# Designing a minibinder against a RES domain protein

The target is a RES domain protein from Blastocatellia, possibly one domain of a longer chain, and the binder has 68 residues.

Target: MGADSTYLFYGVRYQVSDESEISQLGTGTHPLLKAAKKARLQTVWGNFDVDGGEYYLLYVGRQLAALGHEGVSDIEISDIDLARVQLDVRRKLSVAGFSLTPARFAQFEADV

Starting design: MTYRFRVEYTNSPEPFRERPPDPEWPFAYRLSRRAVRRLRRRGIRYIDFTFETPEGRIPLKRIRIRRR

Folding the sequences together gives this model.
């Protein structure tokens, strides 16, 4: 029985298409994973559907929330706390040399 | 402020009106074949994702479960 979960995440998103880079993600040796760990940032990666296409994606940043199954989940985040988390993540991304503009992302995963 | 996140499994024909191509929350998903079969067996055609705020409802994404 798999779990259905939604994750809210703030950071940057990379598309990874090179087979050797995908392998490096699987073995934990990818340079972006090492940079993220050094910067104390979180990572999530895998094959996702986006707008009708399938892409291997790498997220670097911070998970804001993990939400459950069908139904309603409350996310208690004050505007001040959210702004502080986003500023902290932006600073860490910049110092570590991640060049993409950070954004807020949502990811749904079912039975995976 | 509390963001209320709603996930609805439905077969309702009502319009979902996703936000324009530049959504505030870019959305990605992955469904296993087993999950798709489970949802089809329940008669589910759509999974709707919405943030609810006191000022309004933000429809993030509708995933369509294709019929066989």
């Amino acid at each position: 029985m798999g779990a259905d979960s939604t994750y809210l995440f703030y950071g940057v998103r990379y598309q990874v298409s090179d087979e050797s880079e995908i392998s490096q993600l699987g073995t934990g040796t990818h340079p972006l994973l090492k940079a993220a760990k050094k910067a104390r940032l979180q990572t999530v990666w895998g094959n996702f559907d986006v707008d009708g296409g399938e892409y291997y994606l790498l997220y670097v940043g911070r998970q804001l929330a993990a939400l459950g199954h069908e139904g309603v989940s409350d996310i208690e985040i004050s505007d001040i706390d959210l702004a502080r988390v986003q500023l902290d993540v932006r600073r860490k991304l910049s110092v570590a040399g991640f060049s993409l503009t950070p954004a807020r992302f949502a990811q749904f995963e079912a039975d995976v | 402020m509390t963001y209320r996140f709603r996930v609805e499994y439905t077969n309702s024909p009502e319009p979902f009106r996703e936000r324009p191509p530049d959504p505030e929350w870019p959305f990605a998903y992955r469904l296993s074949r087993r999950a798709v079969r489970r949802l089809r067996r329940r008669g589910i055609r759509y999974i709707d994702f919405t943030f609810e705020t006191p000022e309004g409802r933000i429809p993030l994404k509708r995933i369509r479960i294709r019929r066989r």

The binder lays its first strand along target residues 71–77. Its second strand pairs with target Ala106 to Ala110 and also touches target Phe48 and Asp49. Its first helix lies near target Asp4, Glu70 and Ala110. Every structure and outcome here is computed from a predicted interface, not measured. Each mutant changes the binder and is compared with the running best, initially the starting design.

## 1. Arg4Met/Arg38Gln

Arg4 touches target Val72 and forms a salt bridge with target Asp74, while Arg38 bridges to target Asp4. With Arg4Met/Arg38Gln, predicted binding weakens. Met4 rests against target Asp74 and Gln38 against target Val112, but both bridges and two backbone hydrogen bonds are gone. Neutral side chains probably serve these acidic sites less well.

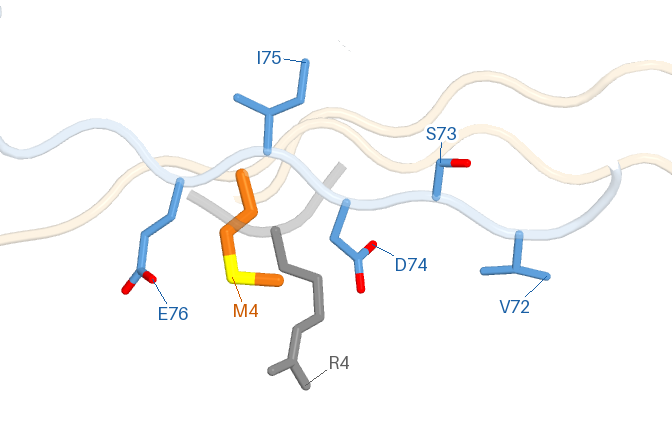
Arg4Met (old side chain gray, new orange) beside target Val72, Asp74 and Glu76 (blue). Throughout, dashed lines are the polar contacts of just the one model drawn; the text goes by what most predictions agree on, which may be fewer bonds.

## 2. Arg4His/Ala35His

Arg4 pairs with target Asp74, and Ala35 sits against target Ala110. Note on Arg4His/Ala35His: computed binding goes down. His4 touches target Glu76 without a salt bridge. His35 adds contact with target Asp4, but binder Ser32 loses its backbone bond to target Ala110. Lost charge or a displaced helix could be responsible.

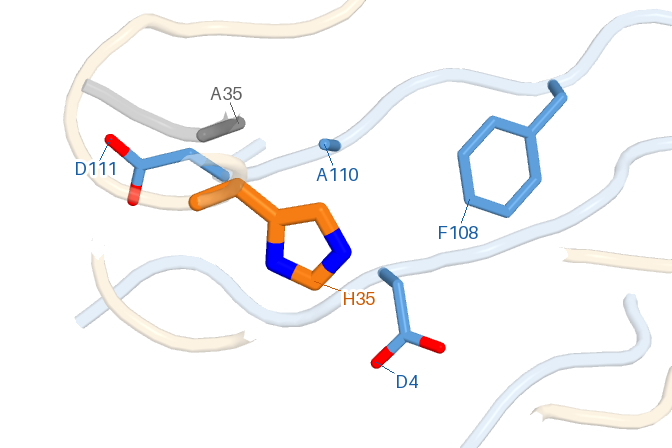
Ala35His with target Asp4, Phe108, Ala110 and Asp111.

## 3. Tyr9Ile/Glu24Arg

Tyr9 hydrogen-bonds to target Asp4 and Glu70, while Glu24 only grazes target Arg104. If Tyr9Ile/Glu24Arg is engineered into this binder, the target is expected to find it a far looser partner. No reliable complex emerges. Isoleucine lacks tyrosine's hydroxyl, and Arg24 might repel target Arg104, but the two effects cannot be separated.

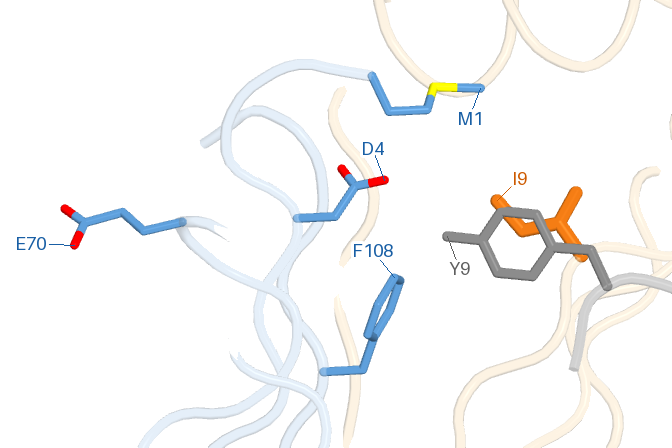
Tyr9Ile with target Asp4, Glu70 and Phe108.

## 4. Met1Phe/Tyr29Arg

Met1 makes a backbone bond with target Ile77. Tyr29 makes one with target Asp49 and lies against target Phe108. With Met1Phe/Tyr29Arg, modelled binding weakens. Phe1 bonds to target Asp79 instead, and Arg29 keeps the old contacts while adding a salt bridge to target Asp49. Binder Tyr3 and Phe51 lose hydrophobic contacts, which may outweigh that gain.

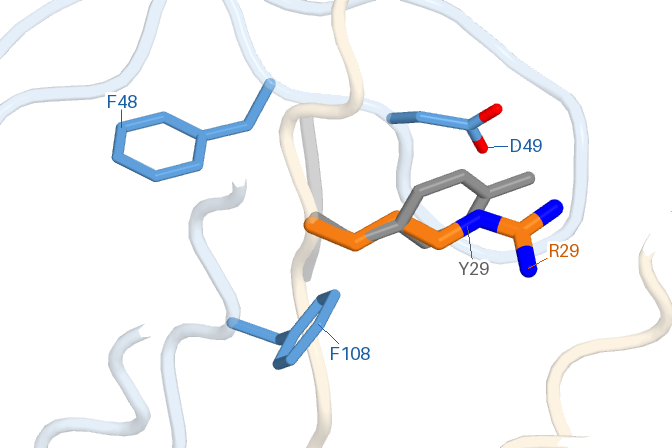
Tyr29Arg with target Phe48, Asp49 and Phe108.

## 5. Arg4His/Ala28Thr

Arg4 bridges to target Asp74. Ala28, in the second strand, touches target Phe48 and makes backbone bonds with target Ala106 and Phe108. Note on Arg4His/Ala28Thr: predicted binding goes down sharply. The binder has no dependable placement. His4 still allowed one in mutant 2, so suspicion falls on threonine, whose branch may crowd the paired strands.

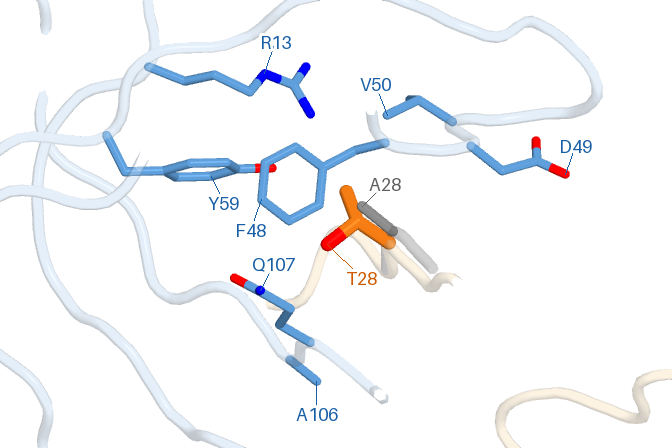
Ala28Thr with target Phe48, Asp49, Ala106 and Gln107.

## 6. Tyr29His

Tyr29 lies against target Asp49 and Phe108. If Tyr29His is engineered in, the target is expected to find the binder an essentially unchanged partner. Histidine keeps both contacts and the backbone bond, suggesting that a smaller ring can do the same job. The running best keeps tyrosine.

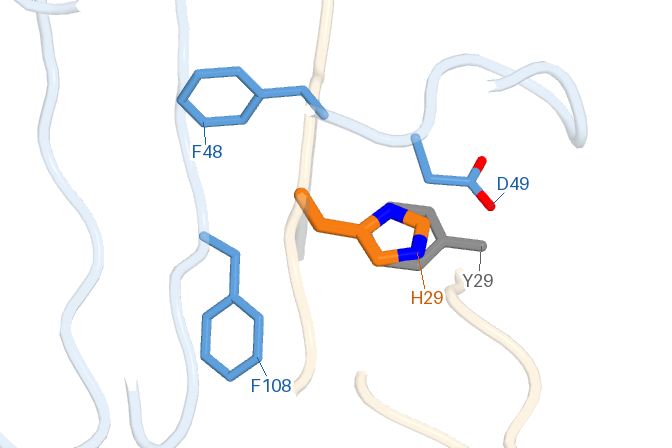
Tyr29His with target Phe48, Asp49 and Phe108.

## 7. Leu39Phe/Arg42Gln

In the first helix, Leu39 has no consistent target contact and Arg42 bridges to target Glu70. With Leu39Phe/Arg42Gln, predicted binding improves. Phe39 reaches target Ala110, while Gln42 only brushes target Glu70. The first strand also slides by two residues, so binder Met1 pairs with target Asp79 and binder Tyr3 with target Ile77. The added packing or the new register may help, though neither change can be credited alone. Both are carried forward.

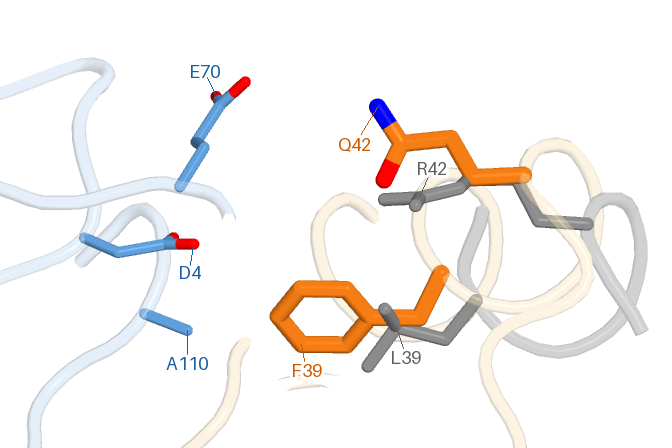
Leu39Phe/Arg42Gln with target Asp4, Glu70 and Ala110.

## 8. Phe39Arg

Phe39 rests on target Ala110. Note on Phe39Arg: modelled binding goes down steeply. Arginine bridges to target Asp4 and Glu70, but the Ala110 contact disappears, as do three backbone bonds from the first strand. Hydrophobic packing here seems to support the strand pairing better than salt bridges do.

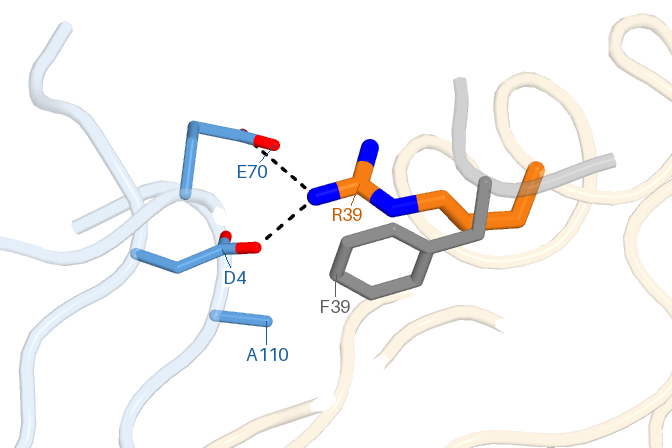
Phe39Arg with target Asp4, Glu70 and Ala110.

## 9. Tyr3Gly

Tyr3 now pairs with target Ile77 and leans on target Asp79 and Leu82. If Tyr3Gly is engineered in, the target is predicted to find the binder a tighter partner. Glycine keeps the backbone bond. Binder Thr2 gains a hydrogen bond to target Ser78, and binder Arg6 and Phe51 reach target Asp74 and Ile77, respectively. Removing the ring may let the strand settle closer. Gly3 joins the running best.

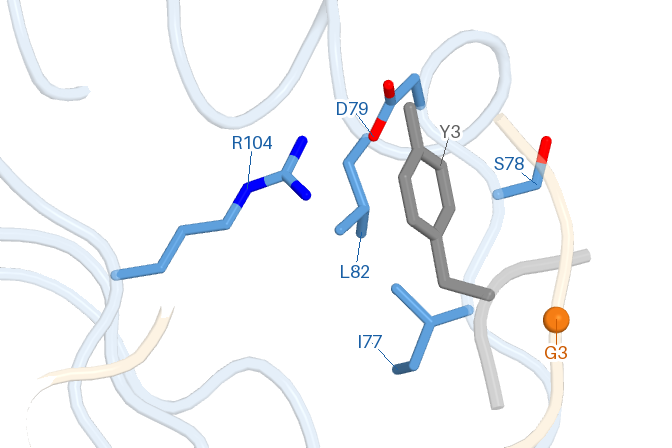
Tyr3Gly with target Ile77, Ser78, Asp79 and Leu82.

## 10. Ala28Ile

Ala28 touches target Phe48 in the middle of the second strand's pairing. With Ala28Ile, computed binding weakens drastically. No trustworthy arrangement is found. Like threonine, isoleucine branches next to the backbone, where there is probably little room.

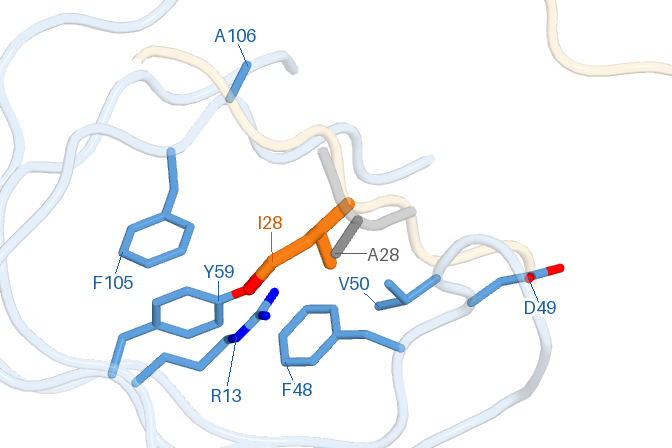
Ala28Ile with target Phe48, Val50, Tyr59 and Ala106.

## 11. Tyr29Gly

Tyr29 covers target Phe108 and bonds to the backbone of target Asp49. Note on Tyr29Gly: predicted binding goes down a long way. Glycine scarcely reaches either, and binder Ala28 loses contact with target Phe48. A substantial side chain probably steadies this stretch.

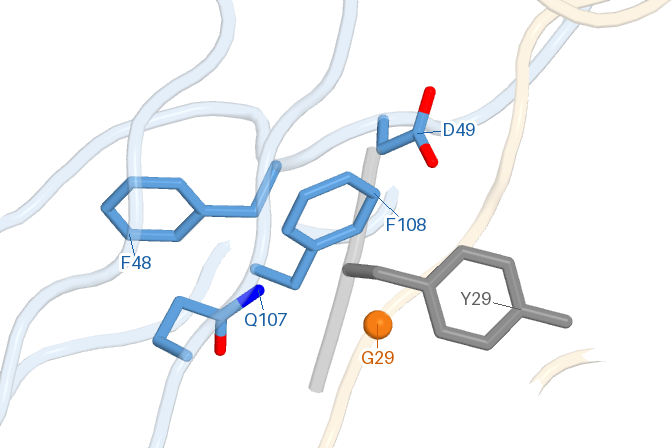
Tyr29Gly with target Phe48, Asp49, Gln107 and Phe108.

## 12. Tyr29Pro

Tyr29 meets target Asp49 through both backbone and side chain. If Tyr29Pro is engineered in, the target is expected to find the binder a much looser partner. The model cannot place it with confidence. Proline has no amide hydrogen and fits strands poorly, so it likely disrupts the pairing.

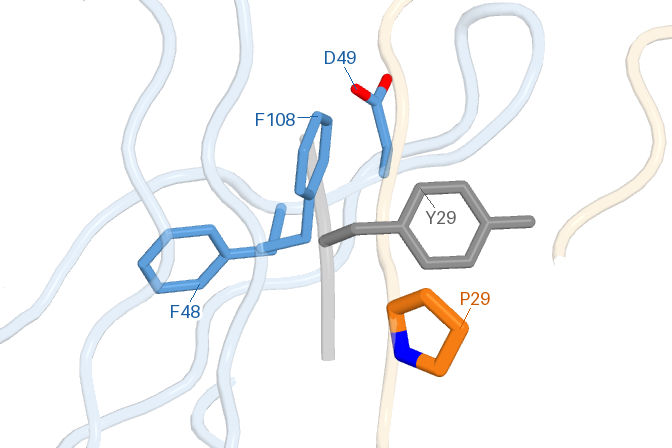
Tyr29Pro with target Phe48, Asp49 and Phe108.

## 13. Ala28Leu

Ala28 sits by target Phe48, bonded to target Ala106 and Phe108. With Ala28Leu, modelled binding weakens severely. Again there is no convincing complex. Leucine branches one carbon farther out than isoleucine, apparently still too near the backbone.

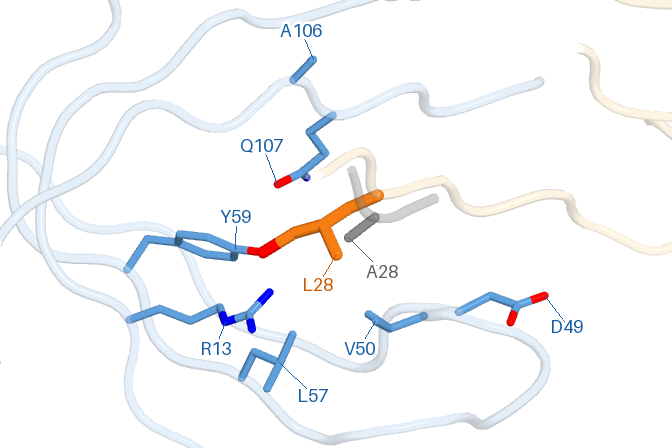
Ala28Leu with target Val50, Leu57, Tyr59 and Ala106.

## 14. Ala35Ile

Ala35 faces target Ala110 from the first helix. Note on Ala35Ile: computed binding goes down greatly. The binder's position becomes uncertain. Isoleucine may wedge the helix away from the target, though size alone cannot explain this, since histidine here still gave a defined complex.

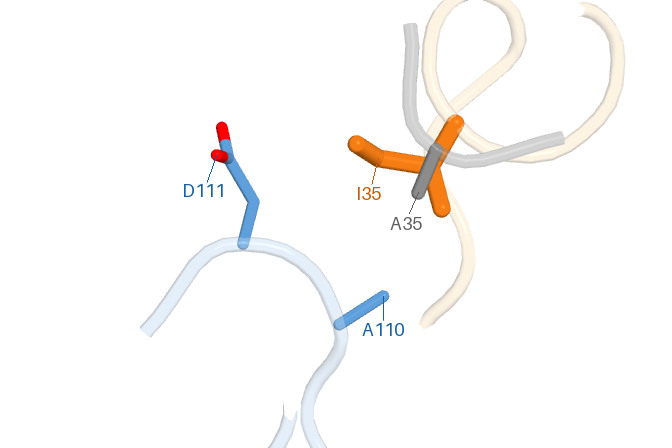
Ala35Ile with target Ala110 and Asp111.

## 15. Glu24Gly/Pro26Arg

Glu24 skims target Arg104. Pro26 touches target Phe105 and makes a backbone bond with target Ala106. If Glu24Gly/Pro26Arg is engineered in, the target is predicted to find the binder a tighter partner. Gly24 stays peripheral, while Arg26 keeps proline's contacts, reaches target Ala103 and adds a backbone bond with target Arg104. Replacing proline supplies an amide hydrogen that plausibly extends the pairing, although Gly24 may also contribute. Both enter the running best.

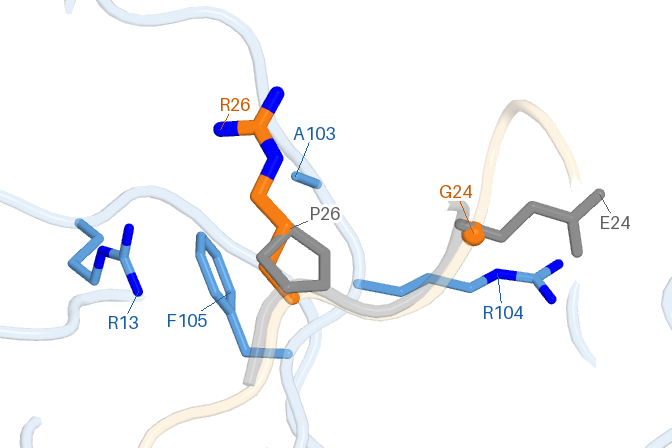
Glu24Gly/Pro26Arg with target Ala103, Arg104 and Phe105.

## 16. Ala28Gln/Phe51Gln

Ala28 touches target Phe48, and Phe51, in the third strand, touches target Ile77. With Ala28Gln/Phe51Gln, predicted binding weakens. Gln28 keeps the strand pairing and adds a hydrogen bond to target Gln107, so a longer side chain can fit, perhaps because it is slender near the backbone. Gln51 makes no lasting contact. That lost packing may be the cost, but neither change is tested alone.

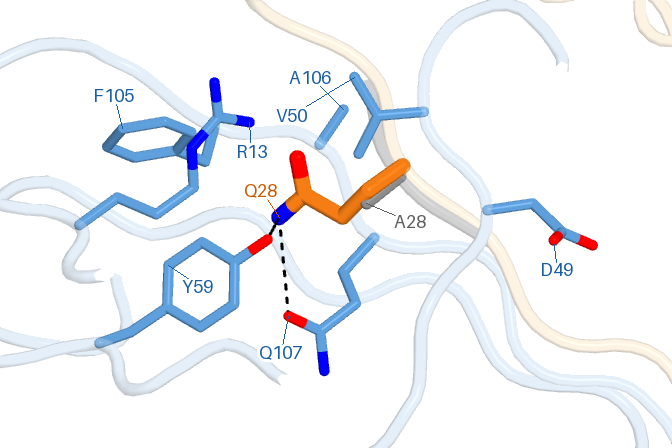
Ala28Gln with target Asp49, Tyr59, Ala106 and Gln107.

## 17. Ala35Val

Ala35 rests against target Ala110. Note on Ala35Val: modelled binding goes down. Valine also touches target Asp111, but binder Tyr9 loses its hydrogen bond to target Asp4 and binder Ser32 its backbone bond to target Ala110. The Ser32 loss also accompanied His35, suggesting that extra bulk pushes this region apart.

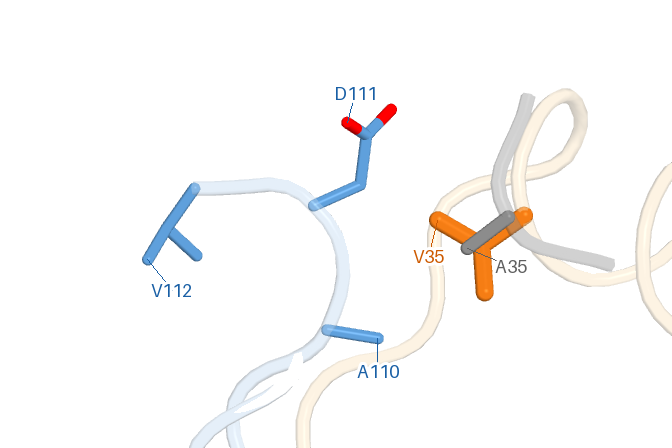
Ala35Val with target Ala110, Asp111 and Val112.

## What this target wants

The best design overall is mutant 15, which carries Tyr3Gly/Glu24Gly/Pro26Arg/Leu39Phe/Arg42Gln. Its interface is modelled with confidence, and it is predicted to bind far better than the starting design.

Final design: MTGRFRVEYTNSPEPFRERPPDPGWRFAYRLSRRAVRRFRRQGIRYIDFTFETPEGRIPLKRIRIRRR

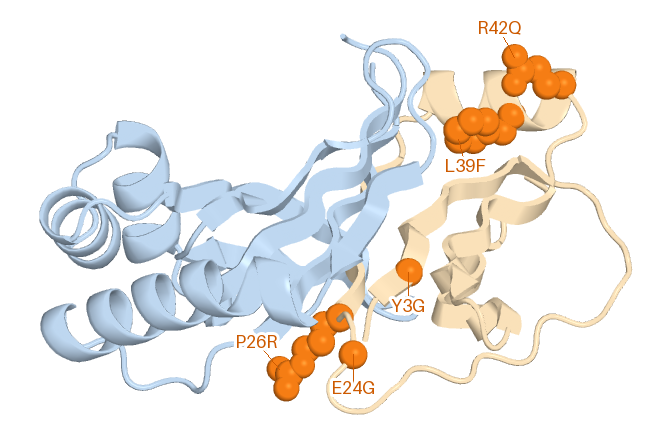
The whole final complex, with the target pale blue, the binder pale orange and the changed side chains as orange spheres.

The predictions favor backbone pairing along two stretches: binder positions 1–7 with target Ser73 to Asp79, and binder positions 26–32 with target Arg104 to Ala110, plus Asp49. Within these they favor glycine over tyrosine at binder position 3, alanine at 28, and a tyrosine or histidine ring at 29. Arginine at 26 is favored in combination with glycine at 24.

In the binder's helix, they favor alanine at 35 and phenylalanine at 39, both against target Ala110. The best design also keeps binder Trp25 and Phe51 on hydrophobic target residues, and binder Arg4, Tyr9 and Arg38 at target Asp74 and Asp4, though none of these is tested alone.

The predictions disfavor branching near the backbone at binder position 28, glycine or proline at 29, added bulk at 35 and arginine at 39. They do not reward new salt bridges that come at the expense of packing and strand pairing.